Biochemist: The target is a DUF2812 domain-containing protein, possibly a single domain of it: MNDIVFTLEFDDIYSNDRANKYLQKGWKLLHVGTKLVNSDEPADYETSYVVGANAEQYAEYQKEQEKIKSVEQDIEDWFDNN

The starting minibinder is: SKTRRERKLELVAEIKRLVAQAEKLIAKSKGKKGEYYAQIDALLFIVDERGGEKTYEKVIRGLEKLIKVIA

Structural biologist: All the structures and binding outcomes we discuss are computed predictions rather than measurements.

Biochemist: The first candidate carries I46V, in the binder's second helix, where isoleucine rests against target V71 and E72. What happens?

Structural biologist: It is predicted to improve binding and becomes the parent. Valine keeps the E72 contact but leaves V71. Binder R50 gains a hydrogen bond to target Q65, while binder K58 loses its salt bridge to E72. The smaller side chain may let the helices settle differently, but the contacts give no clear cause.

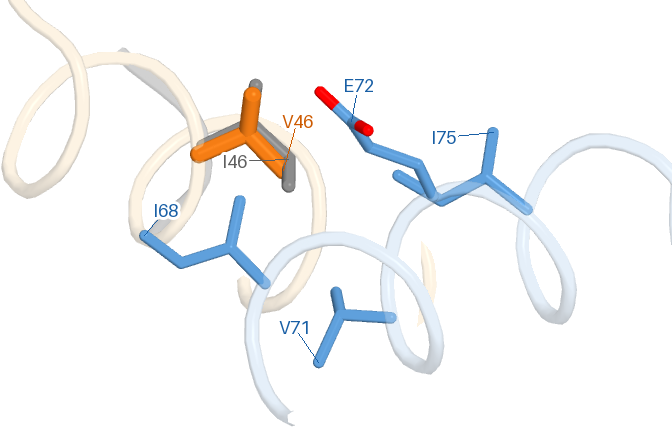
I46V is shown with the old side chain gray, the new one orange, and target I68, V71, E72 and I75 blue. Each close-up shows one of several predicted models, with close polar atoms joined by dashes; some don't hold up in repeat predictions, and the text doesn't count them.

Biochemist: What about R4K, K32R and Y36V? R4, in the first helix, touches target I13 and pairs with E46. Loop residue K32 hydrogen-bonds to target N82, and Y36 lies against target W78.

Structural biologist: Together they are predicted to impair binding severely. R32 still reaches N82, but K4 has only a backbone hydrogen bond to target D44, and V36 loses W78. Valine is probably too short to cover the tryptophan, though no single mutation can be blamed.

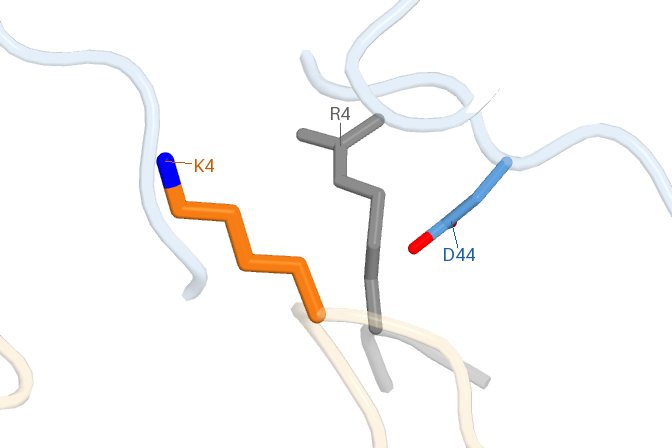
R4K is shown near target D44, with the old binder laid onto the new pose.

Biochemist: And K8R, E35Q and R50H? K8 meets target I13, Y14 and D17; E35 hydrogen-bonds to target W78; R50 contacts target R18, Q65 and I68 and forms a salt bridge with E72.

Structural biologist: This set is predicted to impair binding sharply. Q35 preserves the W78 contacts, while R8 loses I13. H50 gives up Q65 and trades the E72 salt bridge for a hydrogen bond. Being shorter and mostly neutral, histidine may suit that glutamate less well.

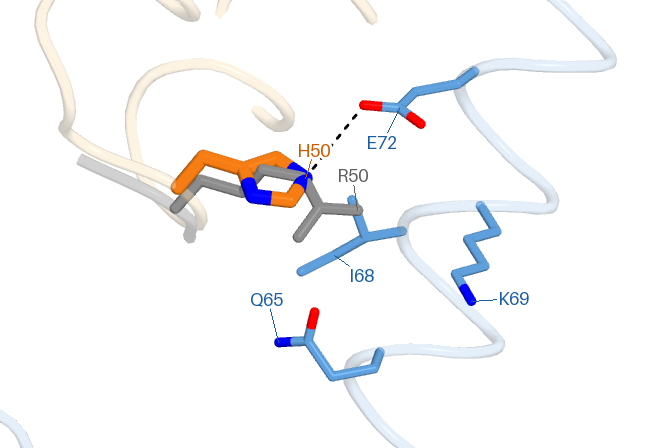
R50H appears with target Q65, I68, K69 and E72.

Biochemist: How do L43K, R50P and K65L fare? L43 sits against target I75, R50 pairs with target E72, and K65, in the third helix, leans on target F79.

Structural biologist: They are predicted to impair binding greatly, and no reliable arrangement of the complex emerges. Proline could distort the second helix, and lysine puts a charge beside hydrophobic I75, but both explanations are inferences.

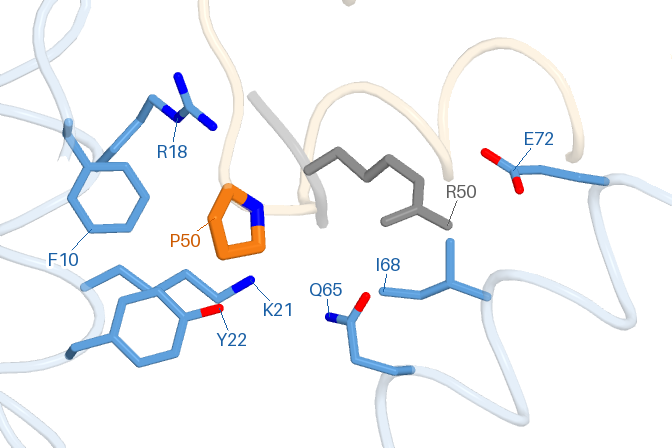
R50P is laid onto the parent's pose beside target F10, R18, K21, Y22, Q65, I68 and E72.

Biochemist: What of A42Y, G52Y and K65N? A42 touches target I75, loop residue G52 grazes target D12, Y14 and R18, and K65 meets target F79.

Structural biologist: Binding is predicted to be badly impaired, with the binder's placement uncertain. Tyrosines may not fit where such small residues sit, and asparagine lacks lysine's long carbon chain for covering F79.

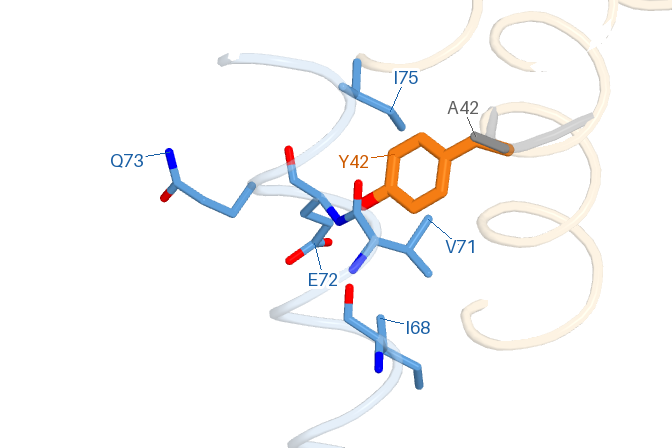
A42Y is laid onto the parent's pose near target I68, V71, E72, Q73 and I75.

Biochemist: Take Q39A, R50L and V69A. Q39 contacts target W78, R50 pairs with target E72, and V69 touches target W78 and F79.

Structural biologist: That combination is predicted to impair binding heavily, and its contacts cannot be assigned with confidence. Plausibly the alanines leave the aromatic rings less covered, while leucine cannot complement E72's charge.

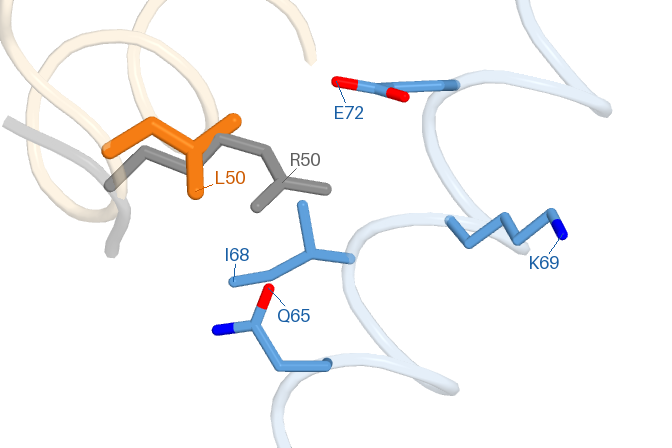
R50L is drawn with target Q65, I68, K69 and E72.

Biochemist: What does G62L do alone? This third-helix glycine only brushes target F79.

Structural biologist: It is predicted to impair binding strongly. Leucine does settle against F79, but binder E35 stops packing against target W78, and distant binder R4 loses its salt bridge to target E46. The added bulk may nudge the whole binder, so a new hydrophobic contact need not be a net gain.

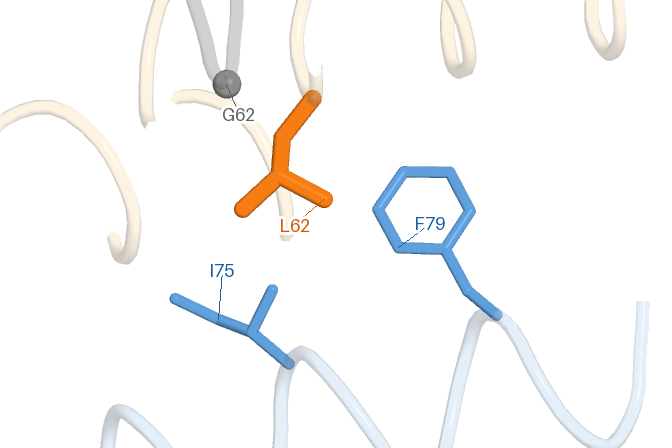
G62L is shown beside target I75 and F79.

Biochemist: And K32F, E35L and Y56W? The original residues contact target N82, W78 and Y14, respectively.

Structural biologist: These are predicted to impair binding severely, leaving no dependable pose. Phenylalanine and leucine side chains cannot hydrogen-bond, and tryptophan might crowd Y14, but their effects cannot be separated.

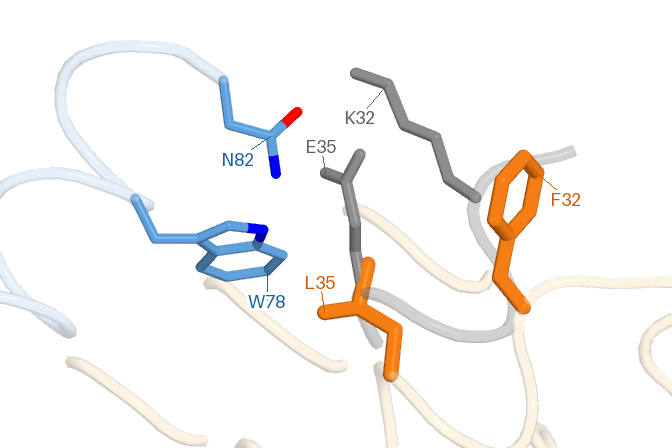
E35L and K32F appear with target W78 and N82.

Biochemist: Suppose A42K and K58T accompany G62L. A42 rests on target I75, while K58 and G62 lightly touch target E72 and F79, respectively.

Structural biologist: The candidate is predicted to impair binding greatly. K42 reaches target V71, D74 and I75, L62 meets F79, and T58 makes no lasting contact. Since G62L is unfavorable alone, it may account for much of this.

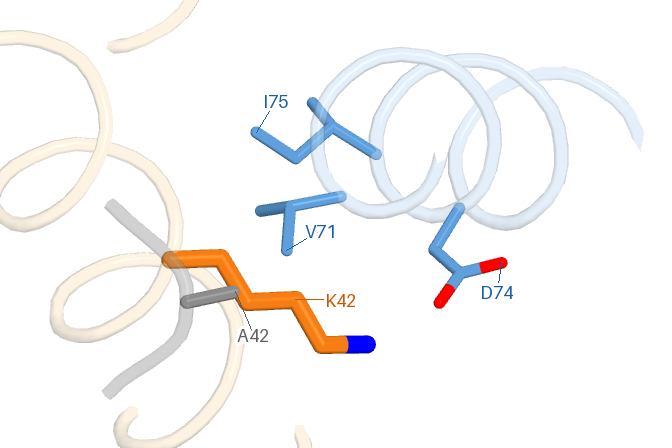
A42K is drawn with target V71, D74 and I75.

Biochemist: What about K8M, E35N and K58T? K8 touches target I13 and Y14 and pairs with D17, E35 bonds to target W78, and K58 skims target E72.

Structural biologist: Binding is predicted to be sharply impaired. M8 retains only I13, and neither N35 nor T58 holds a steady contact. The binder shifts, with its K32 leaving target N82 and its Y36 leaving W78. A looser hold on that end of the target may be responsible.

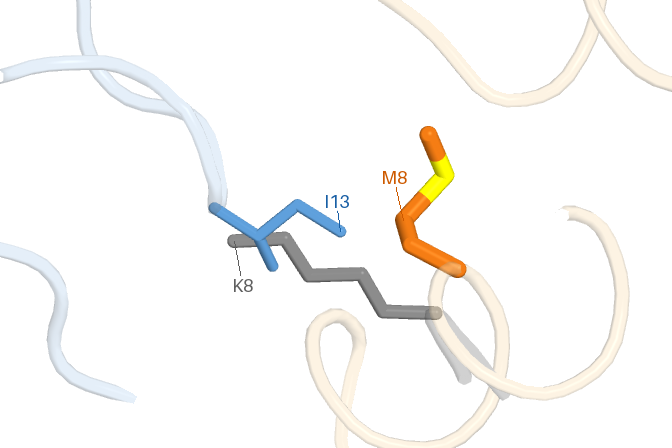
K8M is shown near target I13, with the old binder laid onto the new pose.

Biochemist: How about K8E, L9I and V69I? K8 meets target I13, Y14 and D17, L9 has no stable partner, and V69 touches target W78 and F79.

Structural biologist: They are predicted to improve binding, and join I46V in the new parent. E8 lies against I13 and hydrogen-bonds to its backbone, despite the nearby negative charge of target D12. I9 grazes I13, and I69 keeps both aromatic contacts. Binder R4 switches its salt bridge from target E46 to D11. A better fit to the target loop or fuller aromatic packing could contribute, but no mutation is isolated.

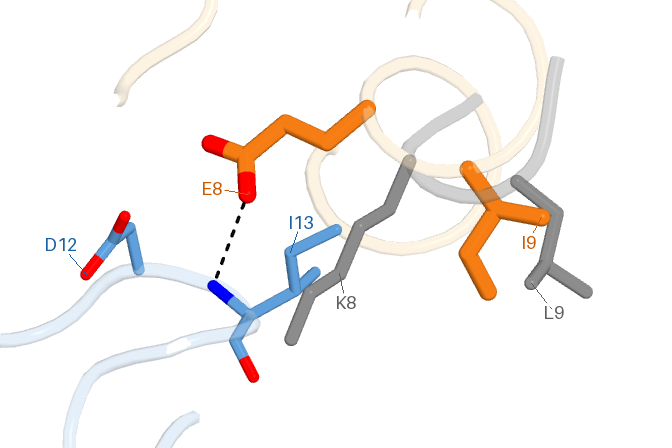
K8E and L9I appear with target D12 and I13, with the old binder laid onto the new pose.

Biochemist: And Q39L? In this parent, Q39 touches target I75, W78 and F79 and hydrogen-bonds to the I75 backbone.

Structural biologist: Predicted binding is essentially unchanged, so the parent stays. Leucine touches the same residues, and its hydrophobic surface perhaps offsets the lost hydrogen bond.

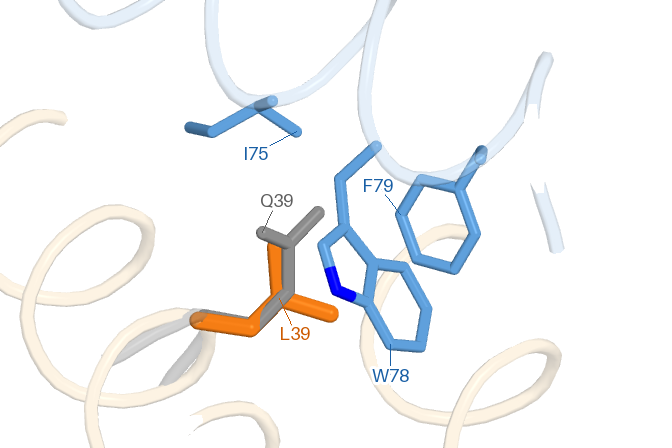
Q39L is shown among target I75, W78 and F79.

Biochemist: What does E49D do? This second-helix glutamate pairs with target K21, touches I68 and lies near the like-charged E64.

Structural biologist: It is predicted to impair binding strongly. Aspartate keeps I68 and makes a backbone hydrogen bond to target R18, but the K21 salt bridge disappears, as does binder R50's bond to R18. The charge is unchanged, so reach probably matters here.

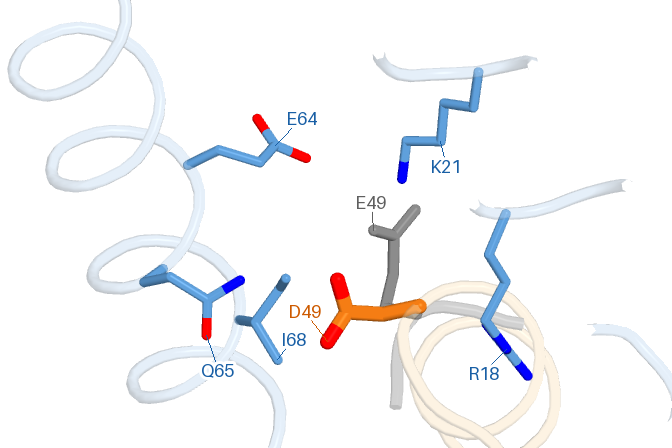
E49D is drawn with target R18, K21, E64, Q65 and I68.

Biochemist: Consider R4K, F45V and L66R. R4 contacts target D11, V37 and D44, F45 covers target I68 and V71, and L66 meets target W78 and F79.

Structural biologist: Together they are predicted to impair binding heavily. K4 keeps its partners and adds target E46, whereas V45 scarcely reaches I68 and R66 loses F79. Reduced hydrophobic packing seems the likelier cause, though R4K cannot be cleared.

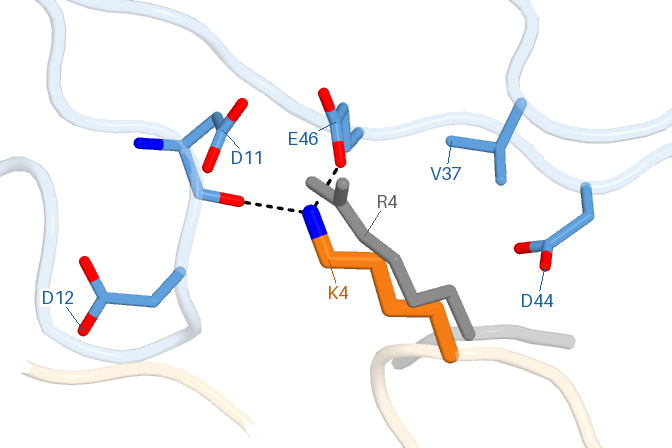
R4K appears with target D11, D12, V37, D44 and E46.

Biochemist: What if V46I restores the original isoleucine? Valine currently touches target E72.

Structural biologist: Binding is predicted to stay about the same, and the parent keeps valine. Isoleucine regains target V71 without evident benefit, so valine's earlier advantage seems to depend on the surrounding sequence.

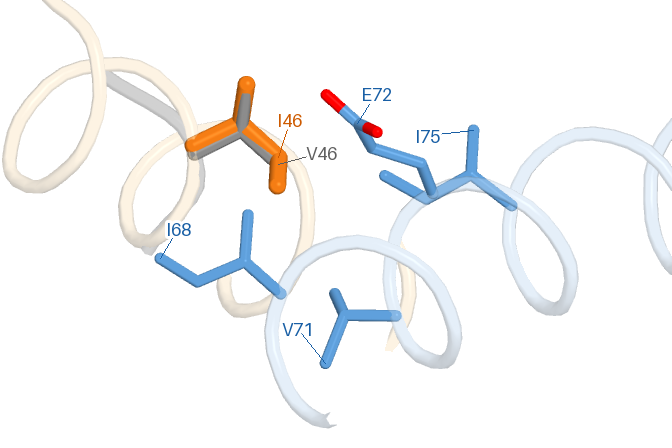
V46I is shown with target I68, V71, E72 and I75.

Biochemist: And K32H, at the loop lysine that hydrogen-bonds to target N82?

Structural biologist: Little change in binding is predicted, and lysine stays. Histidine makes no persistent contact, suggesting that this hydrogen bond is dispensable.

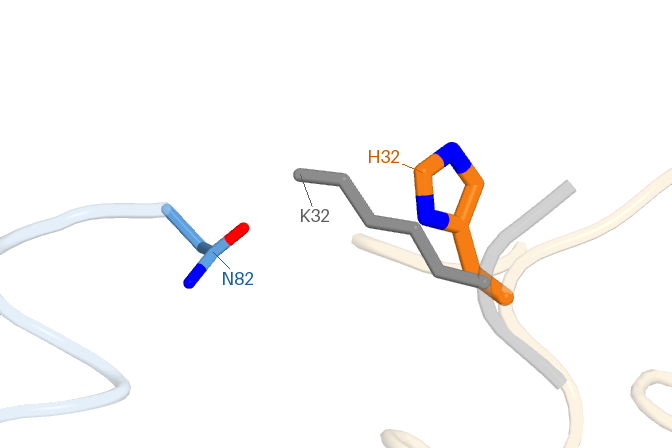
K32H is drawn beside target N82.

Biochemist: Which design is best overall?

Structural biologist: The one with K8E, L9I, I46V and V69I, which together are predicted to improve binding greatly over the start: SKTRREREIELVAEIKRLVAQAEKLIAKSKGKKGEYYAQIDALLFVVDERGGEKTYEKVIRGLEKLIKIIA

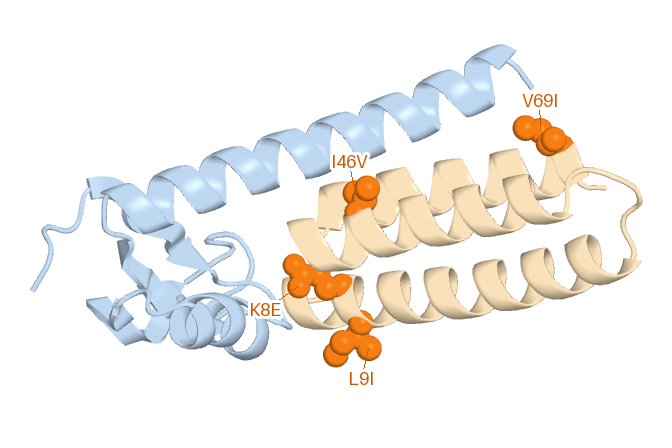
The whole final complex shows the target pale blue and the binder pale orange, with side chains that differ from the start as orange spheres.

Biochemist: So what does this target want from a binder?

Structural biologist: The predictions favor close hydrophobic cover along its helix: binder F45 against target I68 and V71, binder A42 and L43 against I75, and binder Y36, L66, I69 and the carbon chain of K65 around W78 and F79. Most of that evidence comes from combined mutations. Position 39 accepts glutamine or leucine, and position 46 valine or isoleucine.

Around this core, they favor long charged side chains: binder E49 reaching target K21 and, less directly established, binder R50 reaching E72. In the best model, binder R4 and R5 pair with target D11 and E46, binder E8 bonds to the I13 backbone, and binder E35 bonds to W78.

They disfavor shortening binder E49 or replacing G62 with bulky leucine. More tentatively, they also argue against enlarging binder A42, replacing R50, or putting smaller or charged residues at the hydrophobic contacts.